# A minibinder against UPF0260 protein COB77_00725

The target is UPF0260 protein COB77_00725 from Gammaproteobacteria, possibly a single domain of it. Its site spans an acidic strand and loop, a neighbouring patch containing cysteines, and a stretch near the C terminus.

Target sequence: MSEDKFWESKTLQQMSHHEWESLCDGCGLCCLVKIEDEDTGEIFNTTVSCRQLDTQSCRCRDYKNRLADVPMCIQITLDNLPQLNWLPDSCAYKLLYEGEPLPSWHPLLTGNNHTVHDAGVSAKWFAQSEEYIHPEQLVEFIVFPEK

Starting binder, 94 residues: QRYRFEASYNSRHRRGPYLDVRVYEYDDRRYDRDELRQLVRNIRIRLLERGIIGVDEPFSFVVRLRRGNRFLTIGRVDRRGRVSLRIFRILPHA

Modelled complex:
Amino acid sequence: MSEDKFWESKTLQQMSHHEWESLCDGCGLCCLVKIEDEDTGEIFNTTVSCRQLDTQSCRCRDYKNRLADVPMCIQITLDNLPQLNWLPDSCAYKLLYEGEPLPSWHPLLTGNNHTVHDAGVSAKWFAQSEEYIHPEQLVEFIVFPEK
Amino acid sequence: QRYRFEASYNSRHRRGPYLDVRVYEYDDRRYDRDELRQLVRNIRIRLLERGIIGVDEPFSFVVRLRRGNRFLTIGRVDRRGRVSLRIFRILPHA
Repeated sequence: MSEDKFWESKTLQQMSHHEWESLCDGCGLCCLVKIEDEDTGEIFNTTVSCRQLDTQSCRCRDYKNRLADVPMCIQITLDNLPQLNWLPDSCAYKLLYEGEPLPSWHPLLTGNNHTVHDAGVSAKWFAQSEEYIHPEQLVEFIVFPEK
Repeated sequence: QRYRFEASYNSRHRRGPYLDVRVYEYDDRRYDRDELRQLVRNIRIRLLERGIIGVDEPFSFVVRLRRGNRFLTIGRVDRRGRVSLRIFRILPHA
């Protein structure tokens, strides 16, 4: 009967592959290009997305083959998660790793895959595909954090 | 010097050509930032010698190392000909 709150009852290690994959809220933010200043170590997000991100759906066009097709793409795993400090603060993987609850708009809580976008936590509303952006111009698309 | 590089323009990019520099035989398992900056300065010198970039002009290029690391390099040149570099590592995404 208790089949619906695995993210509260299981550790990340105890999750099945299906449960692990269902933690993704579909925001598309982790598919944005990010750059690290080699002098300061500061990491900047950009509004430029992976060429495979469908900005309409905020889903990878070929998720099954993404690691083979996109050299810069990585899979989020329990082993690498602590090193992925560029994950958005709203990311379920980051939140659960840190012992924090899922956001109220998360699809696992709402049963609705659109609630992440409605909450404004989504690349859907601003992302521009790297197909149309000259790599030398990436610094022009940096998102500066608010004060 | 223990490395080679090739520079190419990608003329099919919608915003015009960009400069892509591939570096071979460079051991990037143990690089540090000073070595990276020196590599970038050496690449710039070779590009100047080939006439690919201008002496007093701002420049930018992407450096691709053999092991997959990619660096966006942006250079500015002041009135005295002094070069300032900003180097960014392009991170993996998920």

All structures and binding effects here are computed, with no experimental measurements behind them. Each mutant is made from the running best and replaces it only if predicted to bind better. Residues belong to the binder unless marked as the target's.

## The edge strand and the loop around position 13

True or false: Arg14Tyr, Ile87Lys and Phe88Leu together strengthen predicted binding? Arg14 touches target Tyr132, Ile87 pairs its backbone with target Glu38, and Phe88 lies against target Ile35, Glu36, Asp37, Phe44 and Val139.

False; predicted binding weakens. The binder shifts, Tyr14 only grazes target Glu140, and Lys87 keeps the backbone pairing. Leu88 retains just target Ile35 and Asp37, suggesting that it covers this partly hydrophobic surface less well than a ring.

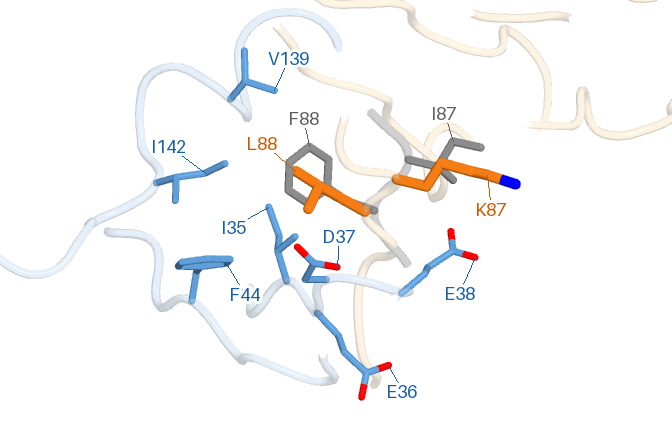
Phe88Leu and Ile87Lys near target Ile35, Glu38 and Phe44, with old side chains gray, new ones orange and target residues blue. Throughout, dashed lines are the polar contacts of just the one model drawn; some don't hold up in repeat predictions, and the text doesn't count them.

Should we worry that Asn10Asp, His13Tyr and Asn69Arg might wreck binding? Neither asparagine has a lasting contact, while His13 touches target Ile133 and His134 and hydrogen-bonds to their backbone.

No, they should enhance it, and this mutant becomes the running best. Tyr13 gives up the hydrogen bonding but spreads across target Tyr132, Ile133 and His134. Asp10 meets target His134, Asp20 hydrogen-bonds to it, and Arg69 reaches target Met72. Broader coverage may explain the gain, though no single change can be credited.

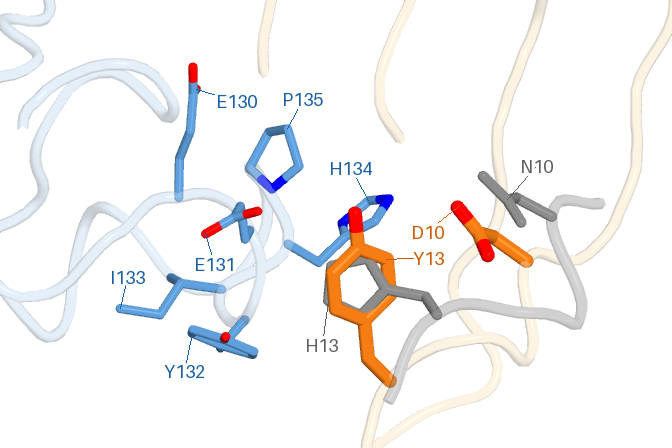
His13Tyr and Asn10Asp beside target Tyr132, Ile133 and His134.

Are Asp10Asn, Val23Ile and Arg69Asn a help, a hindrance or neither? Asp10 rests against target His134 and Arg69 against target Met72, while Val23 has no regular partner.

A hindrance, by prediction. Both asparagines merely brush those residues, and Ile23 finds no partner. The loosened contacts suggest that Tyr13 does not carry the earlier gain alone.

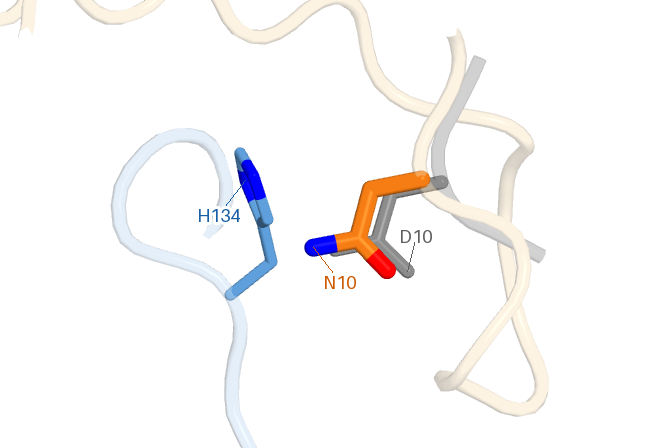
Asp10Asn beside target His134.

How do Arg4Lys, Tyr13Asp and Arg69Asn affect binding strength? Arg4 has no lasting contact, Tyr13 covers target Tyr132 through His134, and Arg69 touches target Met72.

Predicted strength decreases. None of the new residues holds the target, and Tyr18 also loses its contacts with target His134, Glu136 and Gln137. A short, charged aspartate is probably a poor substitute for the ring in this arrangement.

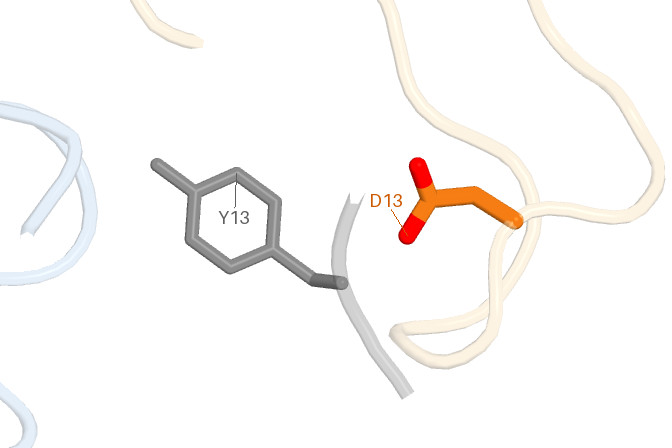
Tyr13Asp, with the old binder overlaid on the new pose and no target residue near enough to draw.

True or false: Asp10Asn, Tyr13Asp and Asp20Glu tighten predicted binding? All three existing residues meet target His134, Asp20 through a hydrogen bond.

False; the modelled binding gets weaker. Asn10 and Glu20 lose contact, and Asp13 only skims target Glu131. Glutamate preserves the charge at position 20, so reach may matter there, although the neighbouring changes could equally have displaced it.

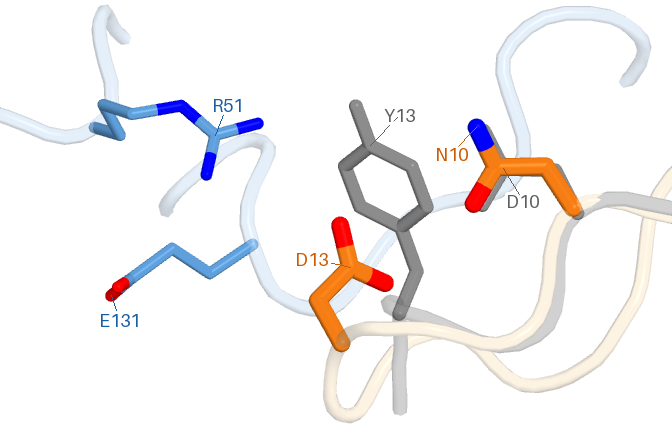
Tyr13Asp and Asp10Asn with target Arg51 and Glu131, the old binder overlaid on the new pose.

Is there reason to fear Tyr13Ser, Arg69Val and Ile90Phe? Tyr13 lies along target Tyr132 through His134, Arg69 against target Met72, and Ile90 against target Leu138.

Yes, binding is predicted to worsen. Phe90 keeps target Leu138 and adds target Val33 and Ile35, but Ser13 and Val69 lose their partners, and the hydrogen bonds from Asp20 and Ser60 disappear. Those losses may outweigh any benefit from the larger hydrophobic side chain.

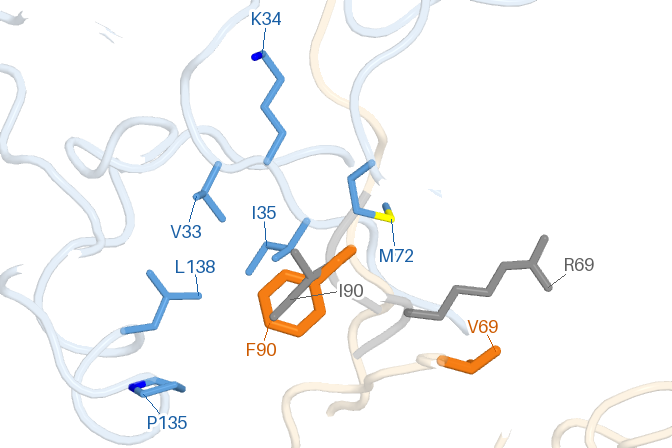
Ile90Phe and Arg69Val with target Val33, Ile35, Met72 and Leu138.

What is the verdict on Asp10Glu, Leu19Ile and Leu85His: help, hindrance or neither? Asp10 touches target His134, the backbone of Leu19 hydrogen-bonds to target Glu136, and Leu85 grazes target Asp39.

A large hindrance in the model. All three positions disengage, and Tyr13 leaves target Tyr132 and Ile133. Altered side-chain shapes may disturb the binder's sheet and the loop it supports.

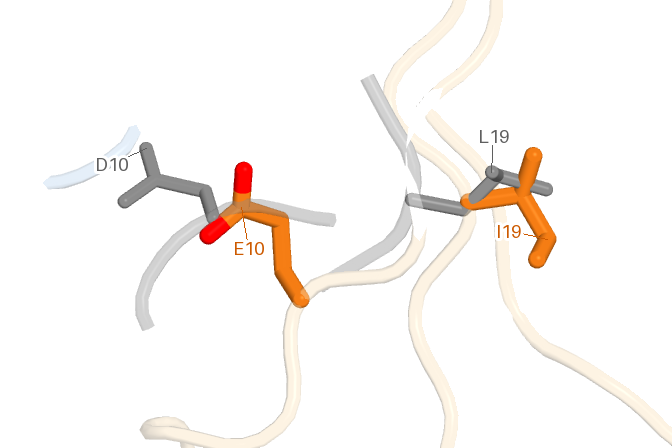
Asp10Glu and Leu19Ile, with the old binder overlaid on the new pose and no target residue within drawing range.

## The rim and the binder's tail

What impact do Arg64Tyr, Arg67Asn and Thr73Val have on binding? Arg64 brushes target His134 and Pro135, Arg67 brushes target Pro71 and Met72, and Thr73 has no regular partner.

Predicted strength increases, making this the running best. Tyr64 and Asn67 remain marginal contacts and Val73 makes none, so local contacts do not explain the gain. The binder settles differently: Tyr13 leaves its patch, Arg2 meets target Asp39, and Tyr3 pairs its backbone with target Glu38. This grip on the acidic loop may be responsible.

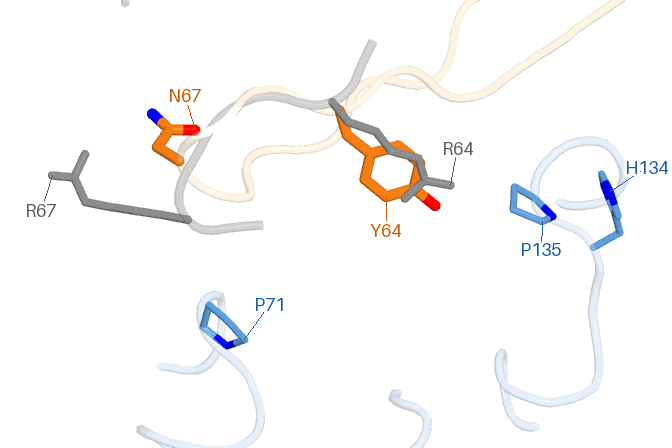
Arg64Tyr and Arg67Asn near target Pro71, His134 and Pro135.

True or false: Leu91Asp, His93Val and Ala94Gly improve predicted binding? Leu91 nestles against target Lys34, Glu36, Ile43 and Trp86, His93 against target Cys31, Val33 and Cys50, and Ala94 against target Cys30, Ile74, Ile76 and Trp86. All three also form backbone hydrogen bonds.

False; predicted binding gets much weaker. Asp91 keeps its backbone bond to target Lys34 but puts a negative charge beside target Glu36. Val93 and Gly94 make only glancing contacts and lose their hydrogen bonds. Repulsion and poorer filling of this largely nonpolar patch probably both contribute.

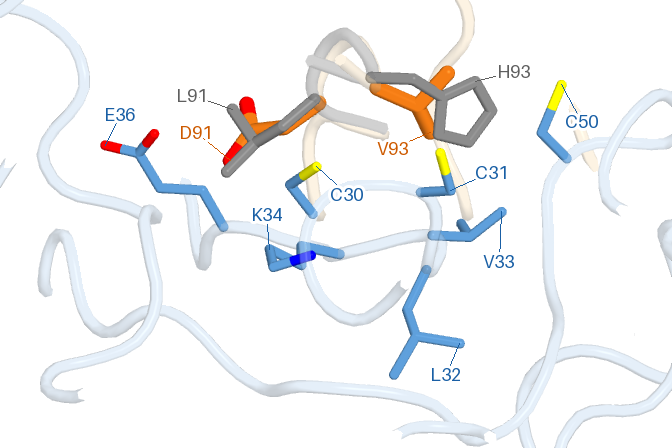
His93Val and Leu91Asp among target Cys31, Val33, Lys34, Glu36 and Cys50.

Might Tyr64Arg, Asn67Arg and Arg69Asn spoil binding? Tyr64 skims target Pro135, while Asn67 lightly and Arg69 more fully touch target Met72.

No, the prediction leaves binding about the same, and the running best stands. None of the replacements keeps a contact, though His93 now rests against target Met72. These rim side chains seem dispensable in this pose, which argues against crediting the last gain to Tyr64 or Asn67 directly.

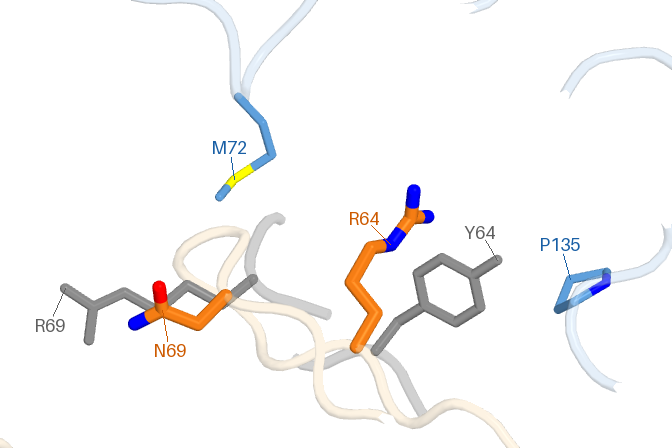
Arg69Asn and Tyr64Arg near target Met72 and Pro135.

## The acidic loop and the target's C-terminal helix

Do Arg30Gln, Arg46Tyr and Arg86Lys help, hinder or do neither? Each arginine forms salt bridges: Arg30 with target Glu36 and Glu38, Arg46 with target Glu136, and Arg86 with target Asp37.

They are predicted to hinder. Lys86 keeps its bridge and adds target Asp39, but Gln30 disengages, Tyr46 only brushes target Glu136, and Tyr3 releases target Glu38. Removing positive charge opposite an acidic surface is the likely cost.

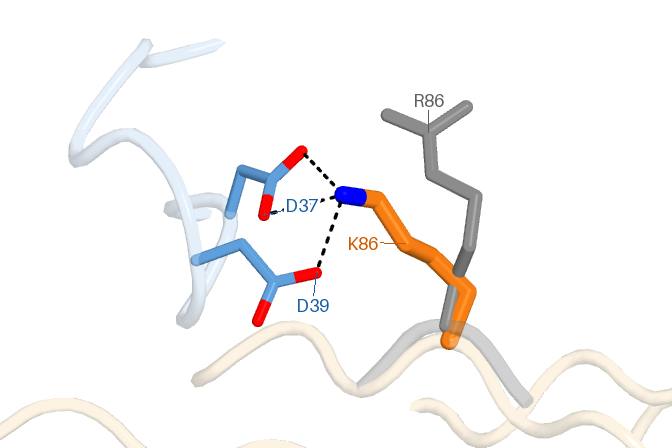
Arg86Lys beside target Asp37 and Asp39.

What happens to binding strength with Val55Pro, Tyr64Thr and Arg69Asn? Val55 has no lasting contact, Tyr64 grazes target Pro135, and Arg69 touches target Met72.

It decreases in the model. No new residue engages the target, and His93 loses its hydrogen bond to target Cys31. Since positions 64 and 69 tolerated change together earlier, proline may be straining its loop, but the contacts leave the cause unclear.

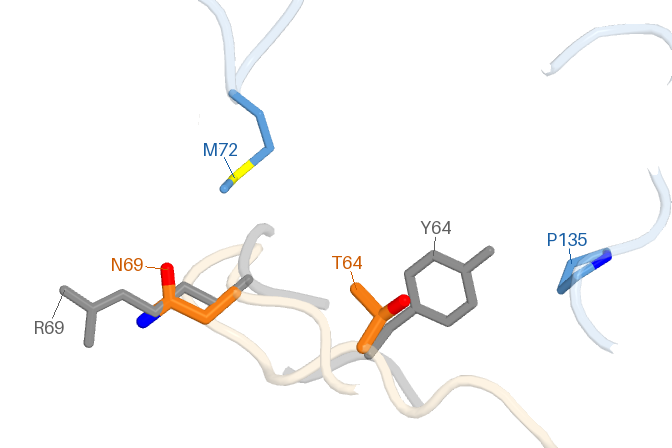
Arg69Asn and Tyr64Thr near target Met72 and Pro135.

True or false: Asp28Arg, Glu35Arg and Ile74Leu strengthen predicted binding? Neither acidic residue holds the target, and Ile74 leans on target Val139.

False; predicted binding is essentially unchanged, so the running best stays. The arginines find no partners, and Leu74 only skims target Val139. The binder shifts, restoring contacts at Asp10 and Tyr13 while losing those at Arg2 and Tyr3, perhaps an even trade. Added positive charge appears to offer little without a partner in reach.

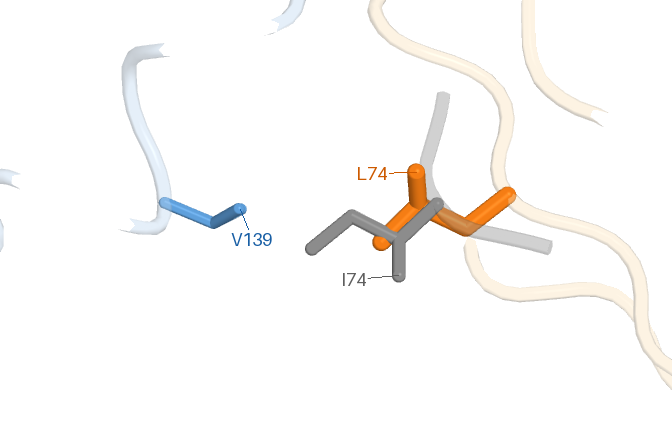
Ile74Leu beside target Val139.

Should Ser60Val, Phe61Leu and Ile87Met cause concern? Ser60 hydrogen-bonds to the backbone of target Glu136 and touches target Val139, Phe61 brushes target Glu136, and Ile87 pairs with target Glu38.

Yes, binding is predicted to worsen greatly. Met87 keeps the backbone pairing, but Leu61 loses contact and Val60 meets target Glu136 without a hydroxyl to bond with. Asp20 ends up near that same glutamate, while Arg2 and Tyr3 release the acidic loop. Lost hydrogen bonds and like-charge repulsion are plausible causes.

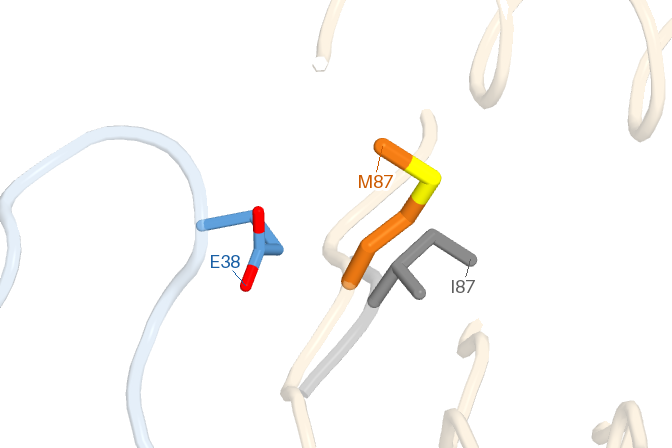
Ile87Met beside target Glu38.

Would Tyr3Glu, Phe61Val and Phe88Met be a help, a hindrance or neither? Tyr3 pairs with and rests against target Glu38, Phe61 grazes target Glu136, and Phe88 covers target Ile35, Glu36, Asp37 and Phe44.

A large predicted hindrance. The binder shifts, Glu3 disengages, and Arg30 loses its salt bridges. Val61 still grazes target Glu136, and Met88 keeps its neighbours except target Glu36. The acidic loop probably repels Glu3, though losing two phenylalanines may also matter.

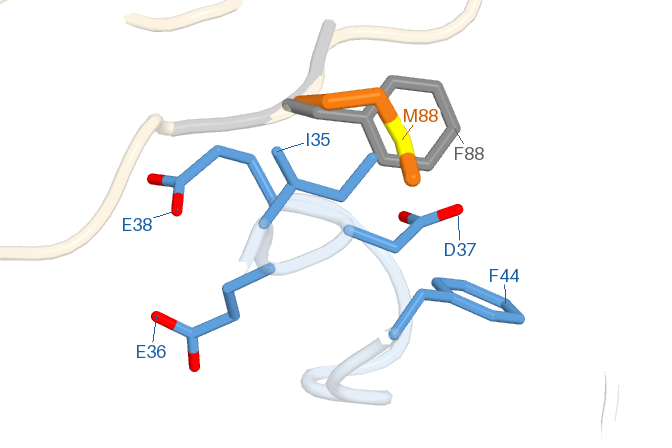
Phe88Met among target Ile35, Glu36, Asp37, Glu38 and Phe44.

## The whole interface

The best design carries Asn10Asp, His13Tyr, Arg64Tyr, Arg67Asn, Asn69Arg and Thr73Val. It is predicted to bind better than the start, with a confidently modelled interface.

Its sequence: QRYRFEASYDSRYRRGPYLDVRVYEYDDRRYDRDELRQLVRNIRIRLLERGIIGVDEPFSFVVYLRNGRRFLVIGRVDRRGRVSLRIFRILPHA

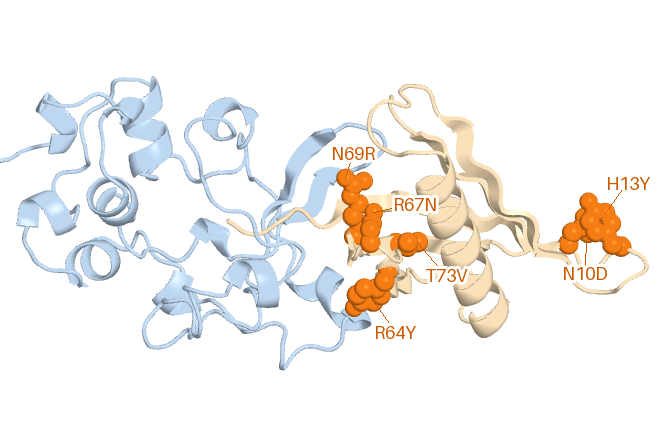
The whole final complex, with the target pale blue, the binder pale orange and side chains differing from the start as orange spheres.

The predictions favor an edge strand whose backbone pairs with the target: positions 87, 89 and 91 with target Glu38, Glu36 and Lys34. Along it they favor aromatic Phe88 and hydrophobic Leu91, followed by His93 and Ala94 filling the patch around target Cys30, Cys31 and Ile74.

Facing target Glu36 through Asp39, they favor positive side chains within reach, at positions 2, 30, 86 and 89, alongside Tyr3. At target Glu136 they favor Arg46 and the small hydroxyl of Ser60. Asp10 and Tyr13 appear useful when their loop meets target His134, although the best pose does without those contacts.

The predictions discourage acidic residues at positions 3 and 91, smaller side chains in the tail, and loss of the rings at 61 and 88. Because every mutant combines changes, each preference for a single position remains an inference.